# Mutations in a minibinder against a glycoside hydrolase family 38 protein

The starting binder covered a target surface of tyrosines and leucines edged by charged side chains. The target was a glycoside hydrolase family 38 N-terminal domain-containing protein from a marine sediment metagenome, possibly one domain of it, and the binder was a 71-residue minibinder.

Target: MLVGEVLLIQRIRINLPPNFQQGQIPLIIQGHSHIDRRRHFRINAEHLLLDQNVSKTYFNKVIDELEKKGGIYKNIWKIKDIFYPNILIDILSTNGNPLLILSLNFRNYNYFPPQVGFLTPDEKLIKKLNPDAIIPDDHGIYHLIKHNQGVWACTPGTYEYHDFYYDLDRWELERYGSMCNIIELINRIIGMIDRSNEKILL

Starting binder: MSEEAKEAIKELKEFIKDELETANEMIDIKPKGSSKEKIQELKDLDRLMYKSVYNNTKKRIIKKYKKLAEQ

The predicted pose of the binder on its target:
């Protein structure tokens, strides 16, 4: 039973220290049954878990937050497009030109965090970024990581982070905290990118 | 109803019960600085969210087992 397996996997969690060092994550999850059970959790993210009217209500609250509080960041990022369940954010270079696009998907939000991805300015999926243009978090905890499905933002507030760290940083406990606020999330992700480096896509 | 279907329904009920208990624990988490009215609005929306997940999960499982029974 797929749903029962997902719920069981969510309750069988591995407790990990909250101050993980950058780069230790793959060593902990290599070859364990925990990784296989998390694939069942990801499969459930493709299911229609929320009615669209409920999901759209949360989606509209995200849009309201972005419109009310995002304007002070207009030299860093701006809303490019809104089409449910997606919001596209232009990340601007230090010269004010579109550098790349942050893609956010809210289909099962707020039950799950938004799914995050990166697109070229012509809206093609980015599978890797120039590592010379990636700035590690000053605390060394959060980073951009290559995955077979694109580039992940490994930070609280993304589906990819909480799916990986579901036993350490439960989305259900953090979703109303400052770390998972949408403005803080966008700013944190963009802070991992050297916006002066015009070779970020190469 | 087959014994396998009875056990699957029992497992569904038990897992949904546990999910609802988890959801009730999570509802008490509140944004800082929010008004009482805004907090209550979010709590009501969160209850609709968990109800939607429960109902859609139940429908999908029932549909899956009805399809298997028709084979």
């Amino acid at each position: 039973m797929l749903v029962g397996e997902v719920l069981l996997i969510q309750r069988i969690r591995i407790n990990l220290p909250p101050n993980f060092q950058q780069g230790q994550i793959p060593l902990i999850i290599q070859g364990h049954s925990h990784i296989d059970r998390r694939r069942h959790f990801r499969i459930n993210a493709e299911h229609l878990l929320l009615d669209q009217n409920v999901s759209k209500t949360y989606f509209n609250k995200v849009i309201d937050e972005l419109e009310k509080k995002g304007g002070i960041y207009k030299n860093i990022w701006k809303i490019k497009d809104i089409f449910y369940p997606n919001i596209l954010i232009d990340i601007l270079s230090t010269n004010g030109n579109p550098l790349l696009i942050l893609s956010l998907n809210f289909r099962n939000y707020n039950y799950f965090p938004p799914q995050v991805g990166f697109l070229t300015p012509d809206e093609k999926l980015i599978k890797k970024l120039n590592p010379d243009a990636i700035i590690p978090d000053d605390h060394g905890i959060y980073h951009l990581i290559k995955h077979n499905q694109g580039v992940w933002a490994c930070t609280p507030g993304t589906y990819e982070y909480h799916d990986f760290y579901y036993d350490l940083d439960r989305w259900e406990l953090e979703r109303y905290g400052s770390m998972c606020n949408i403005i803080e999330l966008i700013n944190r992700i963009i802070g991992m990118i050297d916006r002066s480096n015009e070779k970020i896509l190469l | 109803m087959s014994e396998e279907a009875k056990e699957a329904i029992k497992e569904l009920k038990e897992f949904i019960k546990d999910e609802l208990e988890t959801a009730n624990e999570m509802i008490d988490i509140k944004p800082k600085g929010s008004s009482k009215e805004k907090i209550q609005e979010l709590k009501d929306l969160d209850r609709l969210m968990y109800k939607s997940v429960y109902n859609n999960t139940k429908k999908r499982i029932i549909k899956k087992y009805k399809k298997l029974a028709e084979q």

The binder's second helix lay across target L50, D51, Y58 and Y111, while its first helix and the connecting loop reached L173 and Y176. Below, a letter with a number always denotes a target residue, and binder residues are given by position.

All structures and outcomes came from computational prediction, with nothing measured in an assay. Each mutant was compared with its parent, the best design up to then.

## 1. Positions 26, 46 and 60

The mutations were M to T at position 26, D to Y at 46 and R to K at 60. The methionine had rested on E172 and L173, and the arginine had grazed H47. The aspartate had hydrogen-bonded to Y58 and Y176 and formed a salt bridge with R175.

The mutant showed a large loss in predicted affinity and was dropped. No reliable complex emerged. A bulky, neutral ring may have disrupted the aspartate's polar network, although its effect was not isolated.

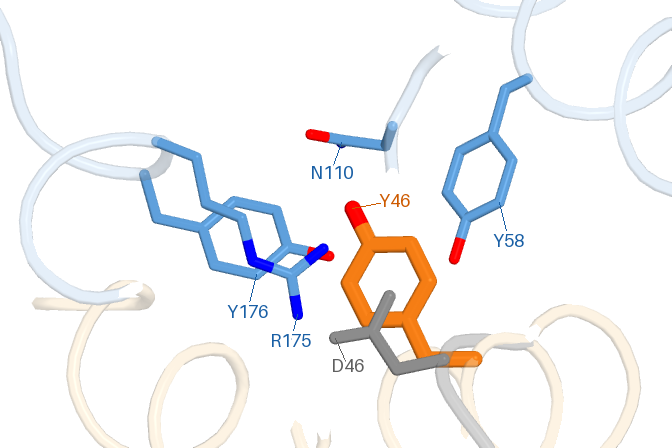
D to Y at position 46 in the parent's pose near Y58, R175 and Y176, with the old side chain gray, the new one orange and target residues blue. The close-ups each come from a single predicted structure, whose polar contacts are dashed; the text counts only contacts that most of the models share.

## 2. Positions 18 and 45

This mutant combined D to S at position 18 with L to R at 45. The aspartate had paired with R11, and the leucine had lain against T57, Y58 and K61.

Introducing them gave much looser predicted binding, so the parent stayed. The binder could not be placed with confidence. Arginine plausibly put an unwelcome positive charge beside K61, while serine could not keep the salt bridge.

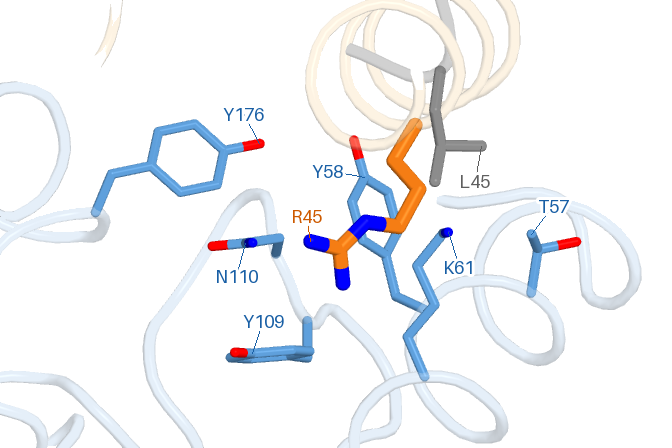
L to R at position 45 in the parent's pose, near T57, Y58 and K61.

## 3. Positions 50, 53 and 56

The mutations were Y to R at position 50, V to I at 53 and N to E at 56. The tyrosine had touched Y111, and the valine L49, L50 and Y111. The asparagine had hydrogen-bonded to D51 and the L49 backbone.

The modelled interaction was strongly disfavoured, and the mutant was discarded. Its pose was uncertain. One possible cause was glutamate, which lacks asparagine's hydrogen-bond donor and would repel D51.

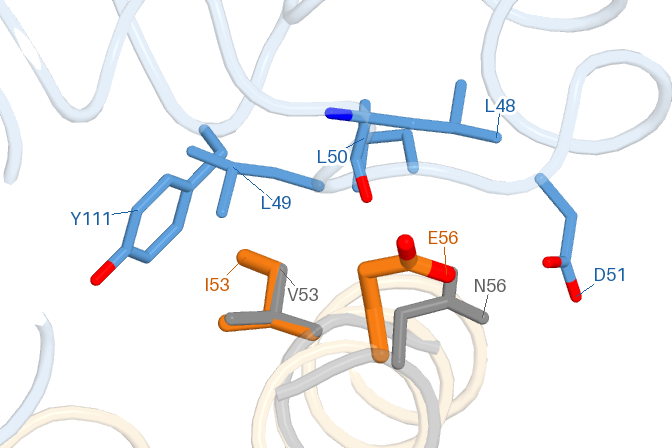
V to I at position 53 and N to E at 56 in the parent's pose, near L49, L50, D51 and Y111.

## 4. Positions 41 and 64

E to Y at position 41 was paired with K to H at 64. The glutamate had formed a salt bridge with K61, whereas the lysine had no lasting contact.

The predicted interface became much weaker, and neither mutation was kept. With no dependable pose to inspect, loss of the charge pair was only the likeliest explanation.

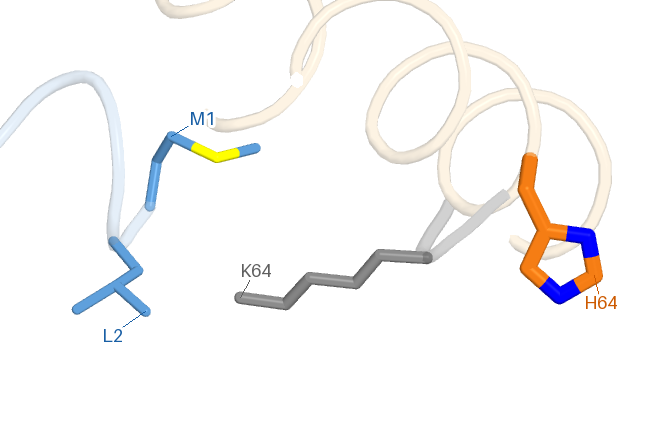
K to H at position 64 in the parent's pose, with M1 and L2.

## 5. Positions 45, 48 and 53

This mutant carried L to I at position 45, L to F at 48 and V to I at 53. The original side chains had respectively lain against T57, Y58 and K61, brushed V54, and contacted L49, L50 and Y111.

It was predicted to associate far less readily than the parent, which stayed. No convincing arrangement was found. All the replacements were hydrophobic, suggesting that shape and size mattered along this helix.

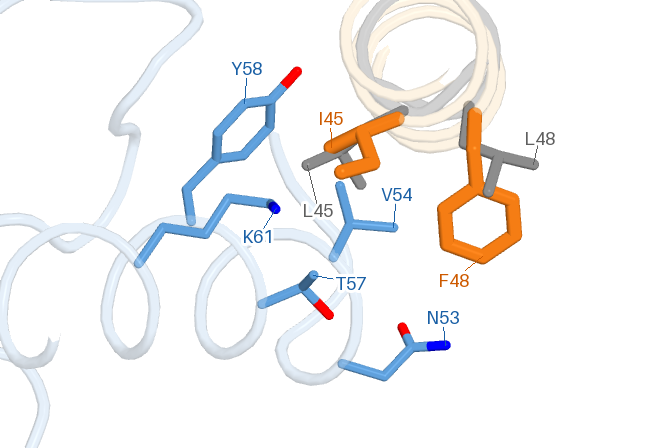
L to I at position 45 and L to F at 48 in the parent's pose, near V54, T57, Y58 and K61.

## 6. Positions 30, 31 and 51

The mutations were K to Y at position 30, P to E at 31 and K to P at 51. In the loop, the lysine had skimmed Y176 and the proline had rested on it. Position 51 had no stable contact.

Predicted affinity fell sharply, and the mutant was set aside. Its placement was unresolved. Proline may have distorted the second helix, and removing the loop's proline may have loosened the hold on Y176.

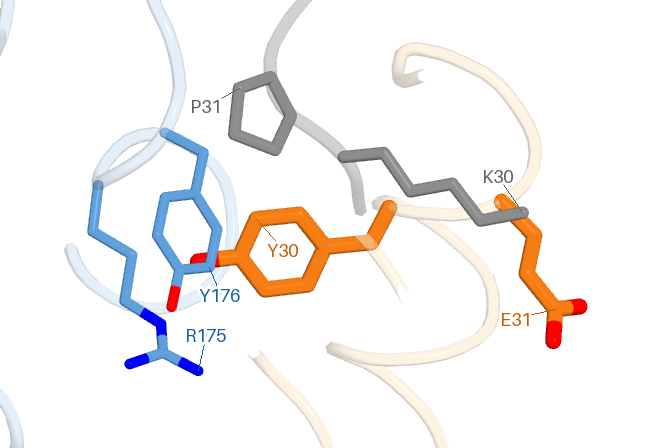
K to Y at position 30 and P to E at 31 in the parent's pose, near R175 and Y176.

## 7. Positions 18, 19 and 57

This mutant combined D to E at position 18, E to D at 19 and T to R at 57. The aspartate had paired with R11, the glutamate had hydrogen-bonded to Y111, and the threonine had only grazed L49.

With these introduced, predicted binding held about steady, and the parent was retained. The pose shifted, both acids lost their contacts, and position 42 left K61. The arginine settled against L49, perhaps offsetting those losses.

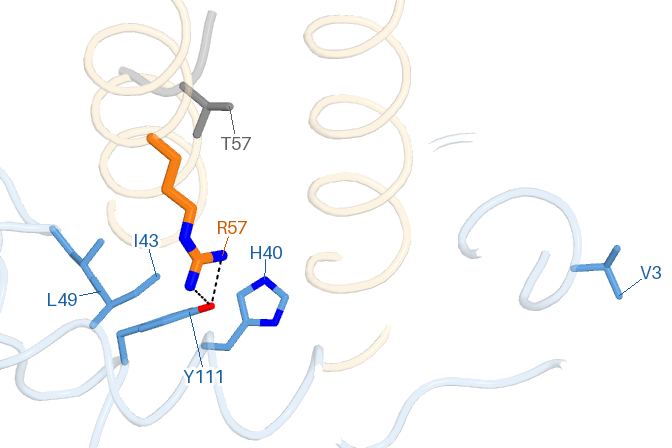
T to R at position 57, with I43, L49 and Y111.

## 8. Positions 15, 29 and 65

The mutations were F to Y at position 15, I to V at 29 and Y to K at 65. Only the isoleucine had made a steady contact, with L173.

The modelled interaction was strongly favoured, and this mutant became the parent. In a shifted pose, the new tyrosine lay against R37, R38 and F41, position 12 reached F41, and position 27 met Y176. Positions 29 and 65 made no lasting contact, and position 46 lost its salt bridge with R175. Broader engagement of the first helix probably helped, but this comparison could not identify the mutation responsible.

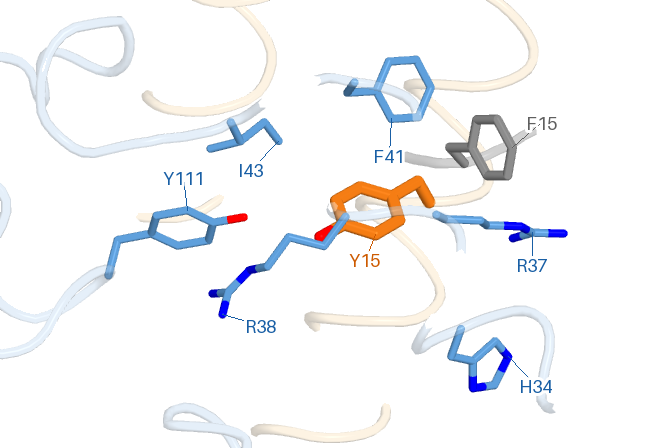
F to Y at position 15 near R37, R38 and F41, with the old binder laid onto the new pose.

## 9. Positions 19 and 46

E to I at position 19 accompanied D to Q at 46. The glutamate had hydrogen-bonded to Y111, close to the like-charged E172, and the aspartate had bonded to Y58 and Y176.

The predicted interface became weaker, so the parent stayed. The binder moved, leaving isoleucine scarcely touching Y111. Glutamine bonded to R175 and Y176 but not Y58, and the first helix lost contacts with R37, R38 and F41. These losses apparently outweighed gains such as a salt bridge from position 25 to R170.

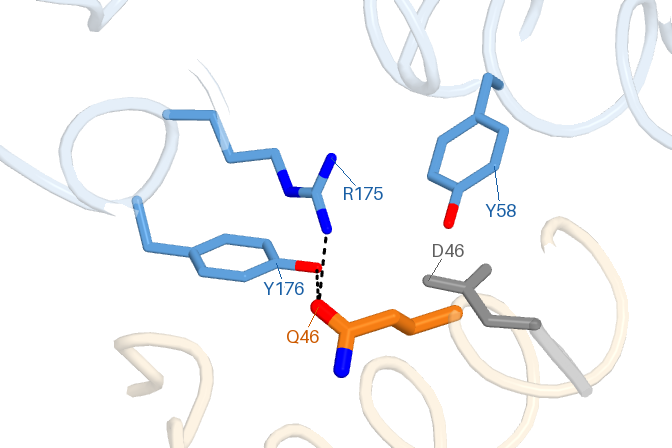
D to Q at position 46 near Y58, R175 and Y176, with the old binder laid onto the new pose.

## 10. Positions 45 and 49

The mutations were L to F at position 45 and M to W at 49. The leucine had contacted T57, Y58 and K61, and the methionine had sat among L50, Y58, N110 and Y111.

The mutant was predicted to associate far less readily and was dropped. No trustworthy pose emerged. Large, rigid rings on neighbouring helical turns probably crowded the surface around Y58.

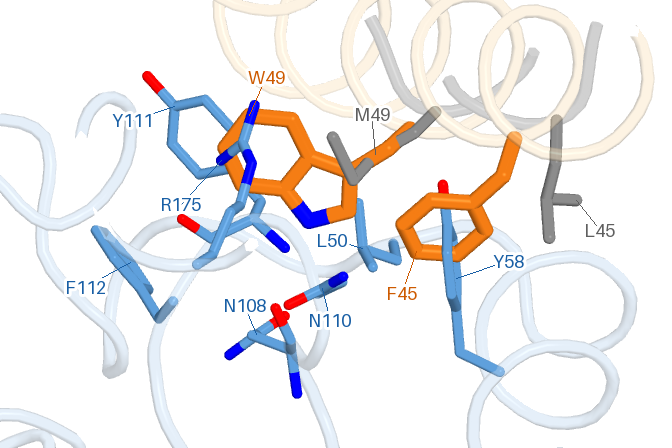
L to F at position 45 and M to W at 49 in the parent's pose, near L50, Y58, N110 and Y111.

## 11. Positions 12, 14 and 41

This mutant carried L to E at position 12, E to K at 14 and E to K at 41. The original residues had respectively rested on F41, brushed R37 and paired with K61.

It showed a large loss in predicted affinity and was discarded. The pose changed, no new side chain held a contact, and position 15 left R37 and R38. Each mutation looked mismatched, since glutamate suits an aromatic patch poorly and the lysines would face positive charges.

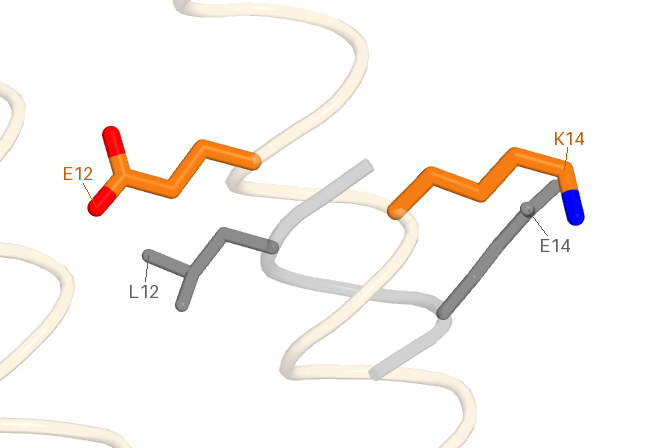
L to E at position 12 and E to K at 14, with the old binder laid onto the new pose and no target residue near enough to draw.

## 12. Positions 8 and 49

A to I at position 8 was paired with M to F at 49. The alanine had grazed F41, and the methionine had contacted L50, Y58, N110 and Y111.

Introducing them gave much looser predicted binding, and the parent stayed. Isoleucine packed against F41, and phenylalanine kept the methionine's partners while adding V54. However, the loop lost contacts with Y176 and G177, and the K61 salt bridge broke. The added bulk may have improved local contact at the expense of the overall fit.

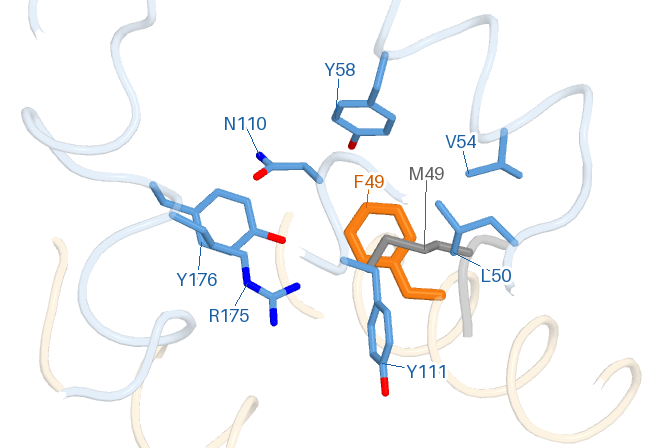
M to F at position 49, among L50, V54, Y58, N110 and Y111.

## 13. Positions 30 and 52

The mutations were K to L at position 30 and S to Y at 52. In this parent, the lysine had paired with E174, bonded to the L173 backbone and lain against Y176 and G177. The serine had bonded to the side chain and backbone of D51.

The modelled interaction was strongly disfavoured, and neither mutation was kept. The pose was unreliable. Leucine could not make the lysine's polar contacts, and tyrosine was probably too large for the serine's place.

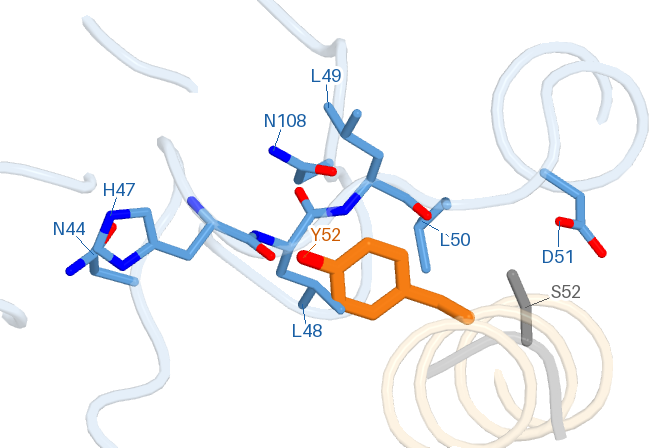
S to Y at position 52 in the parent's pose, near L49, L50 and D51.

## 14. Positions 15 and 29

Y to F at position 15 and V to I at 29 restored the starting residues. The tyrosine had contacted R37, R38 and F41, while the valine had no steady partner.

The predicted interface became stronger, and this mutant became the parent. Phenylalanine kept those contacts and added H34 and I43, and the glutamate at 19 gained a hydrogen bond to H34. Isoleucine made no lasting contact. The ring may have fitted better without its hydroxyl, although the mutations were not tested separately.

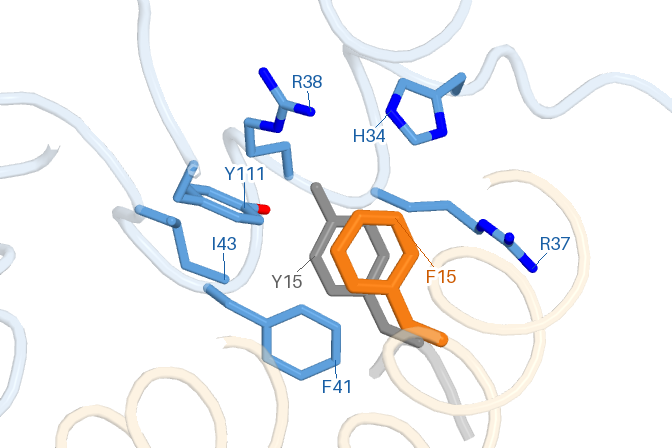
Y to F at position 15, among H34, R37, R38, F41 and I43.

## 15. Positions 19, 57 and 60

This mutant combined E to M at position 19, T to V at 57 and R to E at 60. The glutamate had bonded to H34 and Y111 and paired with R38, and the threonine had brushed F41 and I43. The arginine had touched H47 and bonded to the backbone of F41 and R42.

It was predicted to associate far less readily, so the parent stayed. The binder shifted, methionine touched only Y111, and positions 57 and 60 lost contact. The likely cost was the missing polar anchors on both helices.

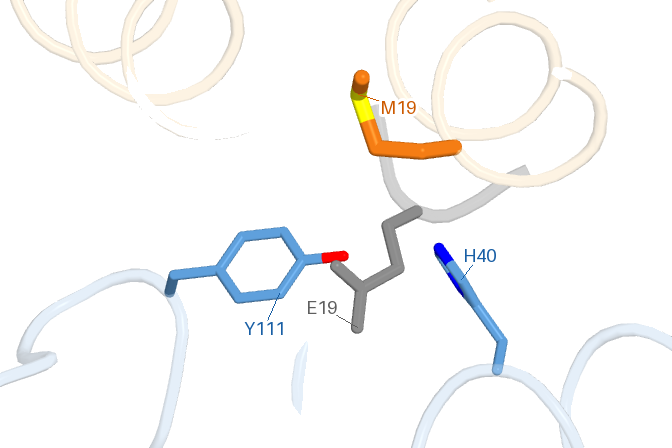
E to M at position 19 near H40 and Y111, with the old binder laid onto the new pose.

## 16. Positions 15 and 27

The mutations were F to L at position 15 and I to V at 27. The phenylalanine had sat among H34, R37, R38, F41 and I43, and the isoleucine had rested on Y176.

Predicted affinity dropped sharply, and the mutant was discarded. Leucine retained only R37 and F41, valine lost Y176, and position 19 left H34. The smaller side chains probably underfilled their sites.

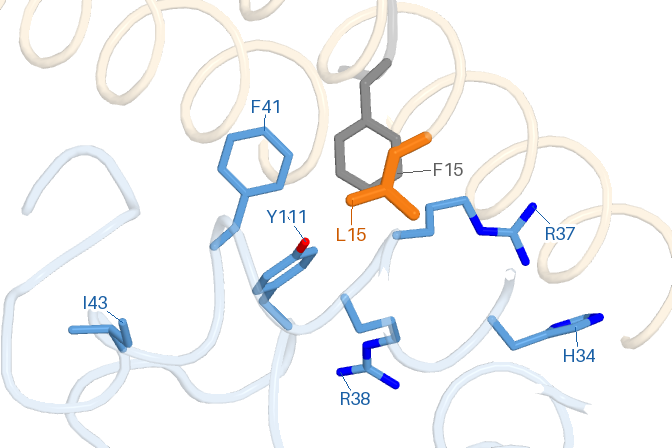
F to L at position 15, near H34, R37, R38, F41 and I43.

## The final design and what the predictions favoured

The best design was mutant 14, which had a confidently modelled interface and far better predicted binding than the start.

Final binder: MSEEAKEAIKELKEFIKDELETANEMIDIKPKGSSKEKIQELKDLDRLMYKSVYNNTKKRIIKKKKKLAEQ

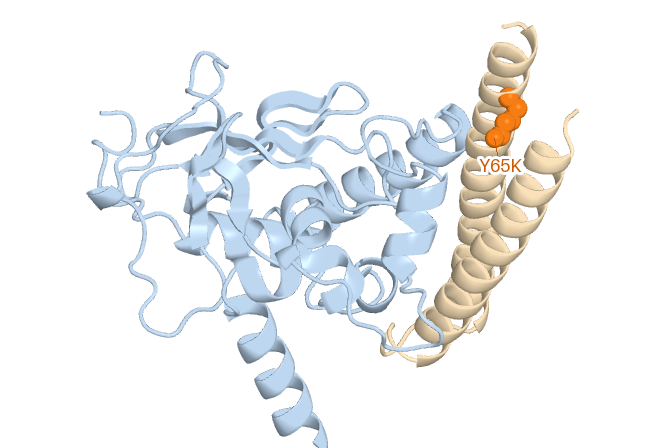
The final complex, with the target pale blue, the binder pale orange and the side chain that differs from the start as orange spheres.

Its only net mutation was Y to K at position 65, so that change accounted for the overall predicted gain. Neither residue made a steady target contact there, and the contacts did not explain the effect.

Other preferences were inferred from combined mutations. For nonpolar contact, the predictions favoured phenylalanine at 15 beside R37, R38 and F41, leucine at 12 against F41, and isoleucine at 27 and proline at 31 against Y176. Around Y58, they favoured leucine at 45 and flexible methionine at 49.

The preferred polar partners were glutamate at 19 for H34, R38 and Y111, lysine at 30 for E174, glutamate at 41 for K61, and aspartate at 46 for Y58 and Y176. Serine at 52 suited D51, while asparagine at 56 and arginine at 60 bonded to the target backbone.

The predictions argued against bulky rings at 45, 46, 49 and 52, smaller side chains at 15 and 27, like charges facing K61 or D51, and proline within the second helix.